A binder at this site on the small subunit of exodeoxyribonuclease 7 from Alphaproteobacteria faced a problem of mixed chemistry: helical surfaces on which aliphatic side chains lay among acids and bases, bordered by a lysine-rich loop. Covering the nonpolar groups meant also accommodating the charges beside them.

Target sequence: MNENKKKDISFEEAMKDLEKIVEELNNGDLDLEKAINAYEKGVVLKNICEEKLKNAKERVEKIKPDDLEKV

Starting antibody Fv: VH: EVQLVESGAEVKKPGSSVKVSCMASGGTFDDYYISWVRQAPGQGLEWMGGIVLIYNYANYAQKFQGRVTITADASTSTVYMELSSLRSEDTAVYYCARYDYDGTSSPSIYALDVWGQGTTVTVSS VL: QSALTQPASLSGSPGQSITISCSGSSSDFGDYYGVSWYQQHPGKAPKLIIYDDSKRPSGVSDRLSGSKSGTTASLTISGLQAEDEADYYCSSVGFGPTYVFGGGTKLTVL

Predicted complex (target, then binder):
């Protein structure tokens, strides 16, 4: 790993943070500016989660069942 | 005070790549969103992409998707923008600019309130 | 990427007021984010002068004011001075975040 590379948030961490934001929004106690800020951060976290799921799906789709089941 | 200092001017040939650095000081680096905005001679401002540093998550304008890569090194408080497959149309001043994305203050204003001095990249044969 | 629409140039005399318009689609001016304005003098980086439609950062003159109505934002500069001669860009921010800039307005003070 390149030592100057910043580490990415994990899927599990992003999901946990996203769930916390959804809980904050559902409580209904935020003023408008805080609610908009929470929603925007939720969109970023959603995009991170979607990107990680897409990458995982592409890795699985590169595994050919026929190659794995021959023996 | 927050300051952004960019790397020096570059002269590049078509087809090559350039990597511009943007070093932040005077605040909490991980709290920033760092945006890259370029300006061709006599032209307007054009957003290229940016990075949410707390998540190390970069997103890109559709025009630059596939050619631009934005990365960060927290140990040096530096963000990098690399633009590949350079053409003469990529001759521009490249700015980094920040927004205090995950600070402890009031809700986000989303405006770019601190700018680097700009890096001139010239692409010529 | 589509730019927000601004007049390419405007001029005014010292002491006058001038208004720079910025128009976008409803998707560019959604209810969630405000419009920002940037001032750029020749050879300098842009400077944030208005955010969230009408708010001024610390140190920006109260001669500069912003507003937004529907899909049009406006920057008004009152009491024009020589130092107001610059390029002015509006910007909107979408979720993601994503940024869209206007084409810019060159303001000349005659």
């Amino acid at each position: 790993m390149n030592e100057n590379k910043k580490k990415d948030i994990s899927f599990e961490e992003a999901m946990k943070d996203l769930e916390k934001i959804v809980e904050e929004l559902n409580n209904g106690d935020l003023d408008l500016e805080k609610a908009i800020n929470a929603y925007e951060k939720g969109v970023v976290l959603k995009n991170i989660c979607e990107e990680k799921l897409k990458n995982a799906k592409e890795r699985v789709e590169k595994i050919k069942p026929d190659d794995l089941e021959k023996v | 005070e927050v300051q952004l200092v960019e790397s020096g001017a570059e002269v590049k040939k078509p087809g090559s790549s350039v990597k511009v650095s943007c070093m932040a000081s005077g605040g909490t680096f991980d709290d920033y969103y760092i945006s890259w905005v370029r300006q061709a001679p006599g032209q307007g401002l054009e957003w290229m992409g940016g990075i949410v540093l707390i998540y190390n998550y970069a997103n890109y304008a559709q025009k630059f998707q596939g050619r631009v890569t934005i990365t960060a090194d927290a140990s040096t408080s530096t963000v990098y923008m690399e633009l590949s497959s350079l053409r003469s149309e990529d001759t521009a001043v490249y700015y980094c600019a920040r927004y205090d994305y995950d600070g402890t203050s009031s809700p986000s204003i989303y405006a770019l309130d601190v700018w680097g001095q700009g890096t001139t990249v010239t692409v010529s044969s | 990427q589509s730019a927000l629409t601004q007049p390419a140039s405007l001029s005014g005399s010292p002491g006058q007021s001038i208004t720079i318009s910025c128009s976008g689609s409803s998707s560019d001016f959604g209810d969630y984010y405000g419009v920002s304005w940037y001032q750029q003098h020749p050879g300098k980086a842009p400077k944030l002068i208005i955010y969230d439609d009408s708010k001024r950062p610390s140190g920006v003159s109260d001669r500069l004011s912003g507003s937004k109505s529907g899909t049009t934002a406006s920057l008004t500069i009152s009491g024009l001075q020589a130092e107001d001669e610059a390029d002015y860009y509006c910007s909107s921010v979408g979720f993601g975040p994503t940024y869209v800039f206007g084409g810019g307005t060159k303001l000349t003070v005659l």

All structures and binding changes described here were computational predictions, not experimental observations. Residues are numbered sequentially along each chain; binder residues carry the prefix VH or VL, and unprefixed residues belong to the target.

In the starting model, VH Tyr55 and VH Tyr57 of CDR-H2 lay against the nonpolar patch around Val44 and Ile48. CDR-H3 met Glu40 and Lys41, and VL Phe95 of CDR-L3 covered Tyr39, Glu40 and Val43. This design served as the initial running best.

The first candidate combined VH Val52→Leu, VH Asn56→Asp, VH Tyr101→Lys and VL Asp52→Asn, and ranked far lower. No reliable pose was obtained. VH Asn56 had hydrogen-bonded to Asp8 and VH Tyr101 had rested on Lys41, so both replacements may have brought like charges together, although neither was tested alone.

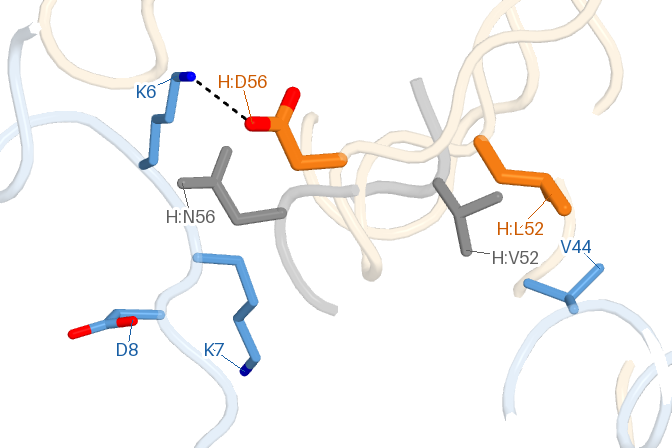
VH Asn56→Asp and VH Val52→Leu near Lys6, Lys7, Asp8 and Val44, with old side chains in gray, new ones in orange and target residues in blue. Dashes in these pictures mark polar contacts in a single prediction; some don't hold up in repeat predictions, and the text doesn't count them.

VH Tyr57→Asp was predicted to impair binding severely. The tyrosine had covered Val44 and Ile48, whereas the variant could not be placed with confidence. A short carboxylate was presumably a poor substitute for a ring on this hydrophobic surface.

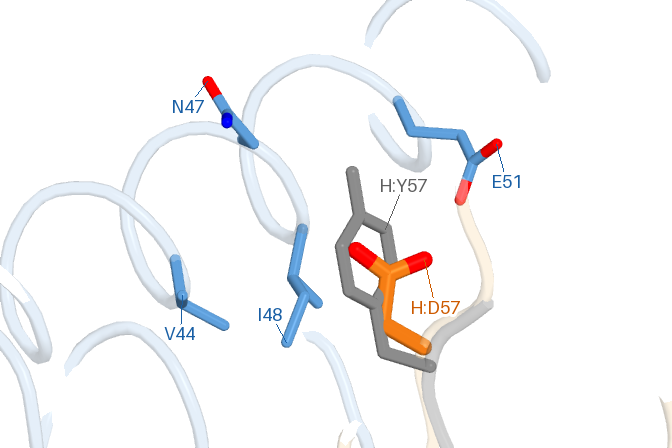
VH Tyr57→Asp laid onto the earlier design's pose, with Val44, Asn47, Ile48 and Glu51.

A candidate carrying VH Asp30→His, VH Tyr101→Gln, VH Ser108→Met and VL Phe95→Leu was expected to be a much weaker binder. It gave up the acid that had paired with Lys6, along with the rings that had lain on Lys41 and around Tyr39. Without a dependable structure, the loss could not be apportioned.

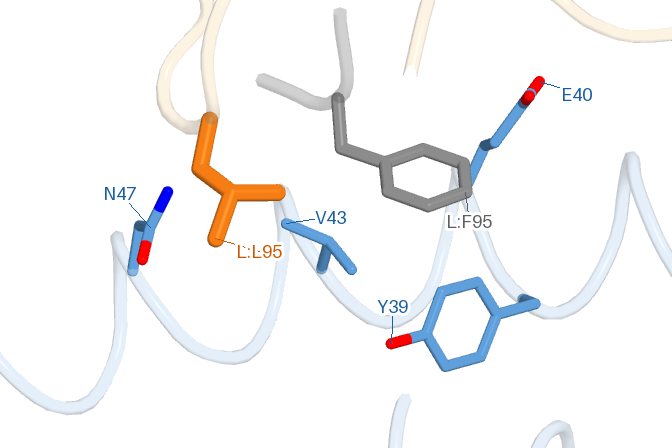
VL Phe95→Leu beside Tyr39, Glu40, Val43 and Asn47.

VL Val93→Leu, in CDR-L3, was computed to be favorable and became the running best. Neither side chain made steady contact with the target, but the pose shifted. VL Phe95 reached Ile36, VH Tyr101 settled against Glu40, and VH Tyr110 moved from Glu40 to Asn37, while the VH Asp30 salt bridge to Lys6 was lost. The larger leucine may have acted indirectly, by adjusting how the loops sat.

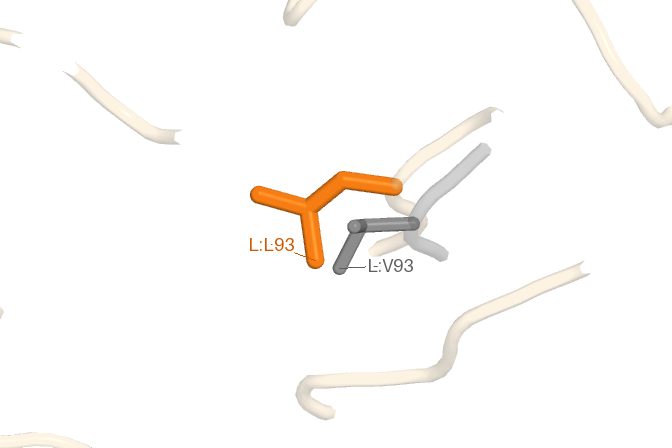
VL Val93→Leu, with no target residue close enough to be drawn.

On this background, VH Asp102→Met in CDR-H3 left predicted binding essentially unchanged and was not retained. Methionine gave up the salt bridge to Lys41 but still lay along that side chain, and VH Asp30 regained Lys6. The charge at this position thus appeared dispensable, perhaps because the hydrocarbon stem of the lysine offered an alternative contact.

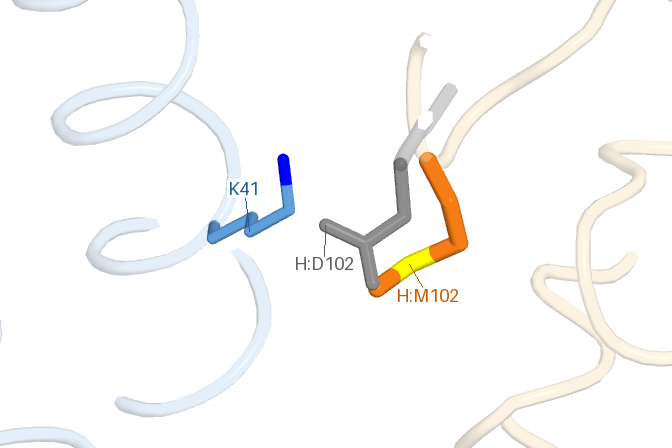
VH Asp102→Met next to Lys41.

Together, VH Tyr101→Phe, VH Asp102→Arg, VL Tyr33→Asn and VL Phe95→Leu were predicted to bind far more weakly. In a shifted pose, VH Phe101 touched Lys41 and Val44, but VH Arg102 only grazed the like-charged Lys41. VL Asn33 lost the tyrosine's contacts with Ile36 and Glu40, and VL Leu95 fell short of Ile36. Reduced aromatic coverage and charge repulsion could both have contributed.

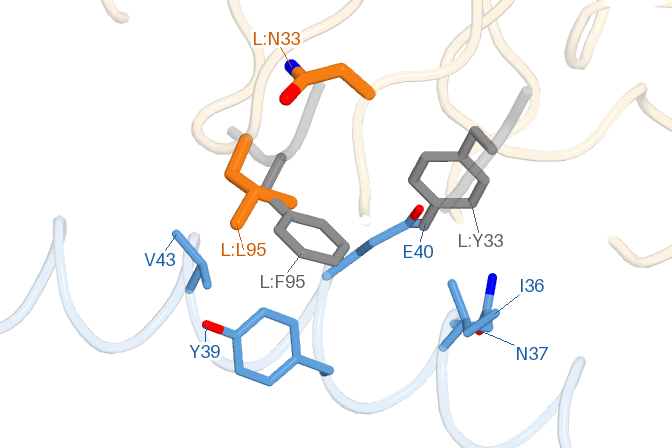
VL Phe95→Leu and VL Tyr33→Asn, with Ile36, Asn37, Tyr39, Glu40 and Val43.

The combination of VH Tyr57→Ala, VH Tyr101→Phe, VH Tyr110→Asp and VL Tyr32→His ranked much lower. The pose changed, with VH Ala57 touching only Ile48 where tyrosine had also reached Val44 and Asn47, and VL His32 leaving Ile36. VH Phe101 remained well packed, but VH Asp110 put a negative charge near Glu40, a plausible further penalty.

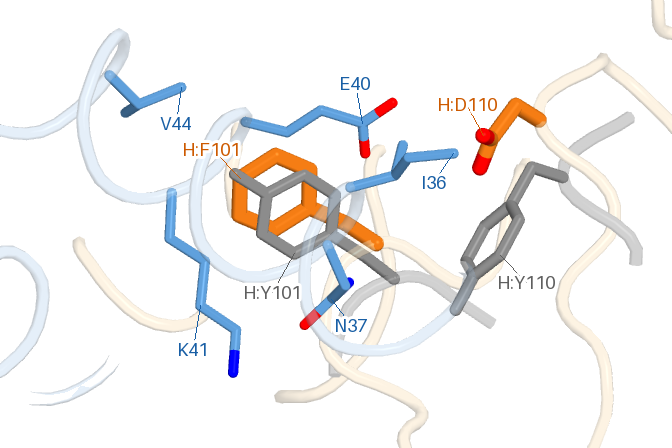
VH Tyr101→Phe and VH Tyr110→Asp, with Ile36, Asn37, Glu40, Lys41 and Val44.

VL Phe95→Pro alone was computed to be strongly unfavorable. The phenyl ring had spanned Ile36, Tyr39, Glu40 and Val43, whereas proline made no steady contact. The binder shifted, and VH Tyr101 lost Glu40. Proline probably lacked the reach to cover this helical face and may also have altered the loop backbone.

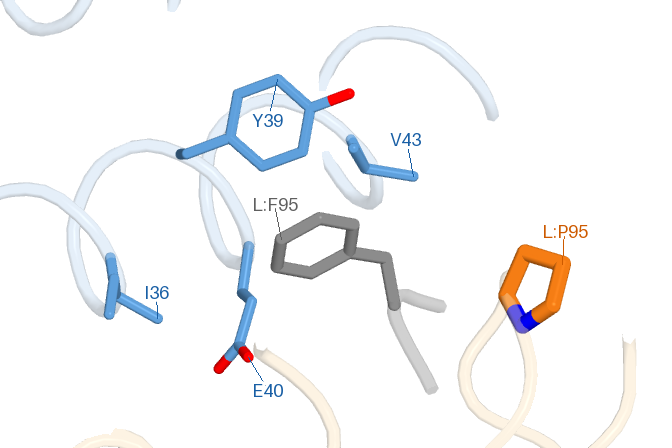
VL Phe95→Pro opposite Ile36, Tyr39, Glu40 and Val43.

With VH Thr104→Asp, VH Tyr110→Arg, VL Tyr32→Ala and VL Asp53→Val, the candidate ranked about level with the running best, which was kept. VH Arg110 formed a salt bridge to Glu40, while VL Ala32 and VL Phe95 both lacked the earlier contact with Ile36. The other substituted positions stayed clear of the target. Better charge pairing may have offset poorer packing.

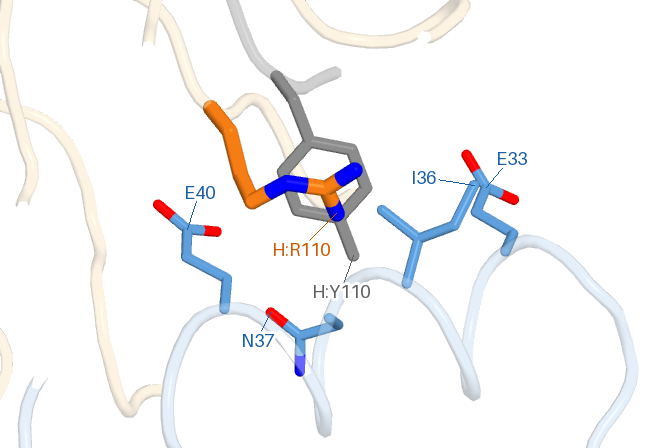
VH Tyr110→Arg among Glu33, Ile36, Asn37 and Glu40.

For VH Tyr57→Arg, much weaker binding was predicted. Arginine still touched Asn47 and Ile48 and added a salt bridge to Glu51, but it left Val44, and VH Tyr101 lost its hydrogen bond to Glu40. Taken with the aspartate result, this suggested that the position suited an uncharged ring better than a charge of either sign.

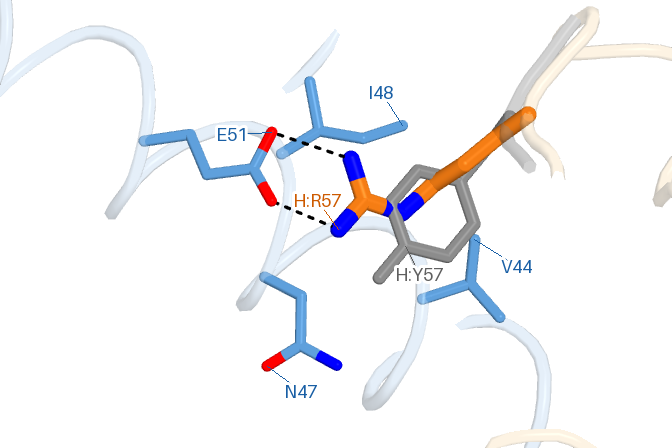
VH Tyr57→Arg, with Val44, Asn47, Ile48 and Glu51.

VH Asp102→Ile was predicted to impair binding. Like methionine, isoleucine removed the salt bridge, but it scarcely reached Lys41, and neighboring contacts with Glu40 and Ile36 were also lost. Hydrophobicity alone was apparently insufficient; the shorter, branched side chain may have been less able to follow the lysine.

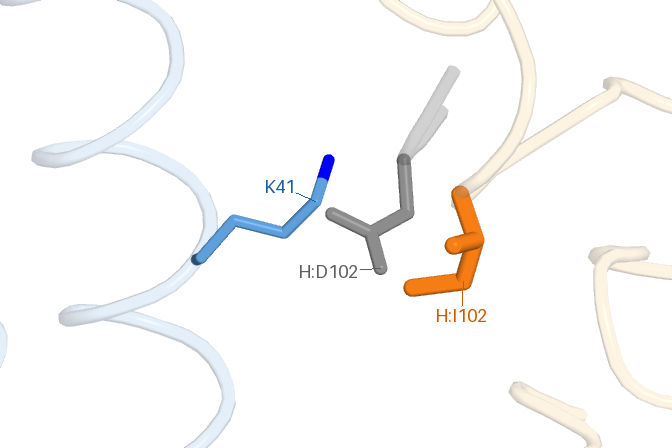
VH Asp102→Ile next to Lys41.

The CDR-H3 substitutions VH Tyr101→Phe, VH Asp102→Met, VH Gly103→Asn and VH Tyr110→Arg were jointly predicted to improve binding, and all were carried into the new running best. VH Phe101 lost the hydrogen bond to Glu40 but extended its packing to Val44, while the unchanged VH Tyr99 now hydrogen-bonded to Glu40. VH Met102 lay on Lys41, and VH Asn103 hydrogen-bonded to Asn37, which glycine had not engaged. VH Arg110 rested on Ile36 instead of pairing with Glu40. The loop seemed to fit the helix better overall, although no single substitution could be credited.

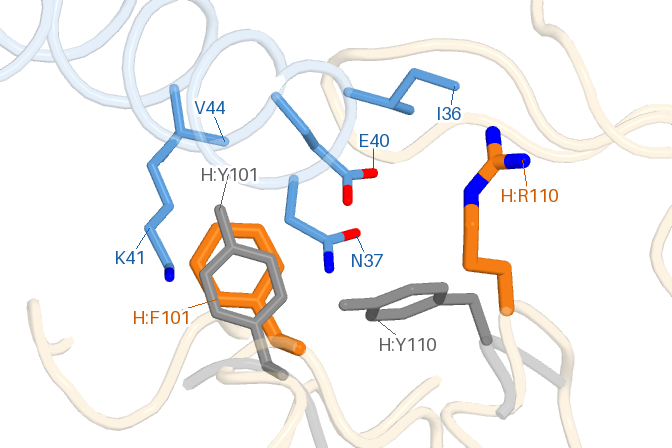
VH Tyr101→Phe and VH Tyr110→Arg, with Ile36, Asn37, Glu40, Lys41 and Val44.

Introduced into that design, VH Tyr55→Lys was computed to be highly unfavorable. Tyrosine had packed against Ile9, Val44, Leu45 and Ile48. Lysine kept much of this contact and gained a salt bridge to Asp17, but lost Val44 as the pose shifted. The ion pair apparently could not compensate for removing a broad ring from a hydrophobic cluster.

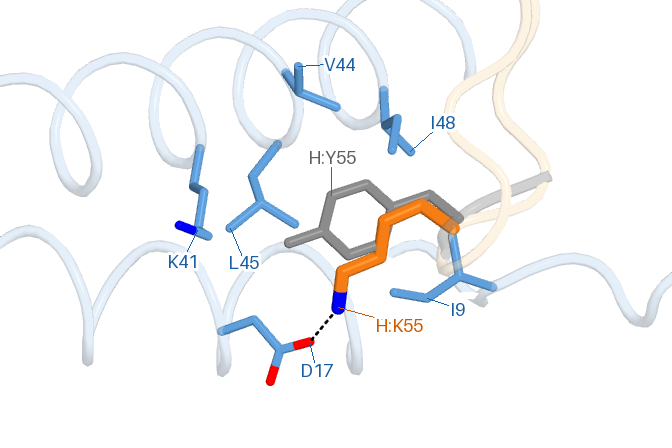
VH Tyr55→Lys, with Ile9, Asp17, Lys41, Val44, Leu45 and Ile48.

VH Thr28→Ile, in CDR-H1, made no appreciable difference to predicted binding and was set aside. Neither residue contacted the target steadily, so the added hydrophobic surface presumably had nothing to cover.

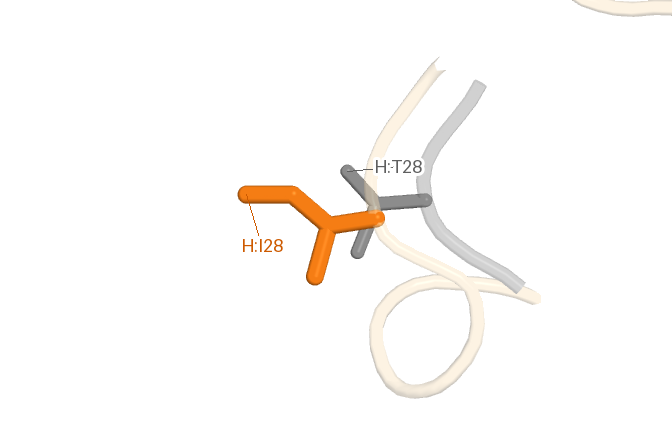
VH Thr28→Ile, with no target residue near enough to be shown.

A candidate with VH Tyr57→Met, VL Tyr32→Asn, VL Phe95→Ser and VL Pro97→Val was expected to be a far weaker binder. It removed the rings that had covered Ile48, Leu32 and the stretch from Ile36 to Val43. Loss of packing across the site was a likely cause, but the pose was too uncertain to confirm it.

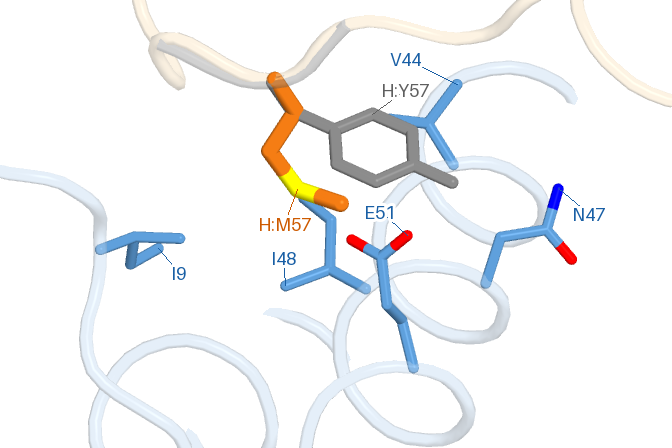
VH Tyr57→Met superimposed on the earlier design's pose, with Ile9, Val44, Asn47, Ile48 and Glu51.

VH Met102→Gln, VL Phe29→Ile, VL Tyr32→Gly and VL Phe95→Pro together ranked far below the running best. VH Gln102 made only marginal contact with Lys41, VL Gly32 left Leu32 and Ile36, and VL Pro95 retained only Val43; VL Ile29, like the residue it replaced, stayed off the target. The result agreed with the earlier cost of proline at VL position 95, though the other losses may have added to it.

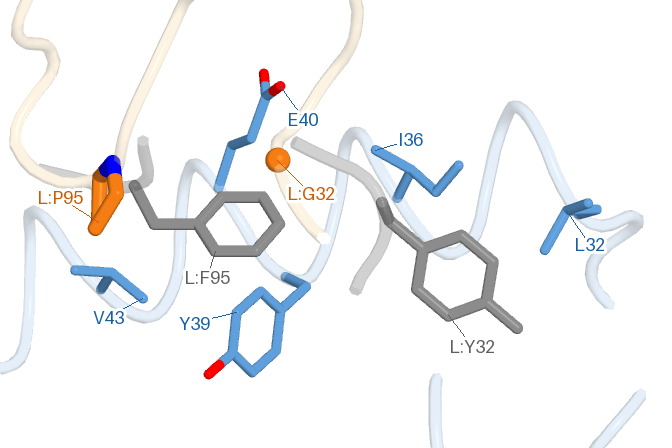
VL Phe95→Pro and VL Tyr32→Gly, with Leu32, Ile36, Tyr39, Glu40 and Val43.

The set VH Asp30→Trp, VH Phe101→Gln, VH Arg110→Lys and VL Gly96→Val was predicted to bind much more weakly. No trustworthy pose emerged. Possible causes included loss of the Lys6 salt bridge, removal of the ring over Lys41 and Val44, and crowding where VL Gly96 had sat close to the helix.

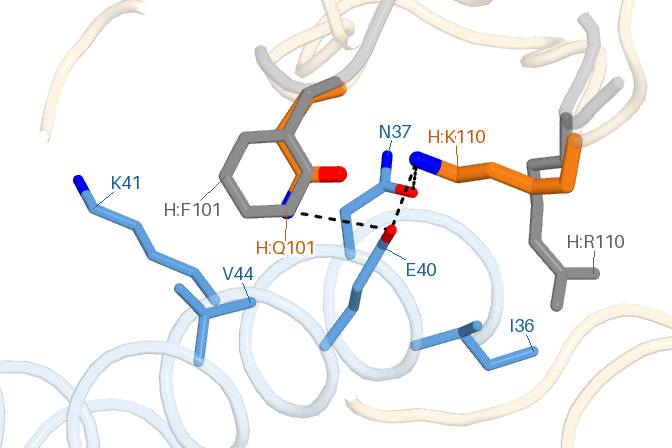
VH Phe101→Gln and VH Arg110→Lys, with Ile36, Asn37, Glu40, Lys41 and Val44.

The best design overall therefore carried VL Val93→Leu with VH Tyr101→Phe, VH Asp102→Met, VH Gly103→Asn and VH Tyr110→Arg. It was predicted to bind far more tightly than the starting Fv, and its interface was modelled with moderate confidence.

Final design: VH: EVQLVESGAEVKKPGSSVKVSCMASGGTFDDYYISWVRQAPGQGLEWMGGIVLIYNYANYAQKFQGRVTITADASTSTVYMELSSLRSEDTAVYYCARYDFMNTSSPSIRALDVWGQGTTVTVSS VL: QSALTQPASLSGSPGQSITISCSGSSSDFGDYYGVSWYQQHPGKAPKLIIYDDSKRPSGVSDRLSGSKSGTTASLTISGLQAEDEADYYCSSLGFGPTYVFGGGTKLTVL

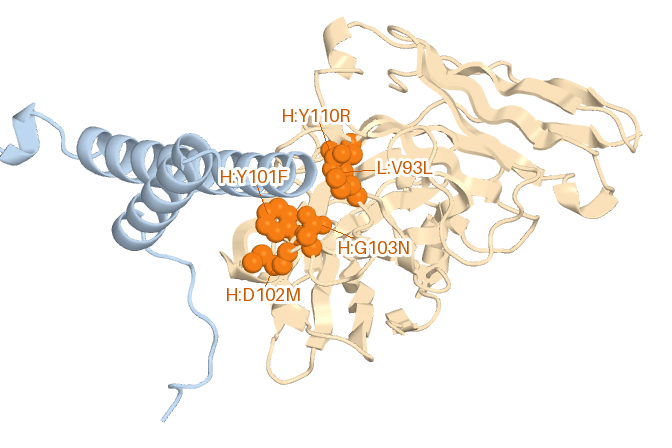
The whole final complex, with the target in pale blue, the binder in pale orange and the side chains that differ from the start as orange spheres.

Overall, the predictions favored aromatic coverage of the target's nonpolar helical surfaces. Single substitutions gave the clearest support for VH Tyr55 on Ile9, Val44, Leu45 and Ile48, for VH Tyr57 on Ile48, and for VL Phe95 across Ile36, Tyr39, Glu40 and Val43. An aromatic residue at VH position 101 also appeared suitable, though it was varied only in combinations. VL Tyr32 covered Leu32 and Ile36 but was replaceable in one combination, and leucine was preferred to valine at VL position 93, away from direct contact.

Around these rings, the predictions accepted aspartate or flexible methionine at VH position 102 beside Lys41. They favored a CDR-H3 that offered hydrogen bonds to Asn37 and Glu40 through VH Asn103 and VH Tyr99, with a long side chain at VH position 110. The VH Asp30 salt bridge to Lys6 came and went without tracking the ranking. The predictions argued against trading the CDR-H2 tyrosines for charged residues, even where a salt bridge resulted, and against proline at VL position 95 or isoleucine at VH position 102. More tentatively, they disfavored placing like charges beside Asp8, Glu40 or Lys41.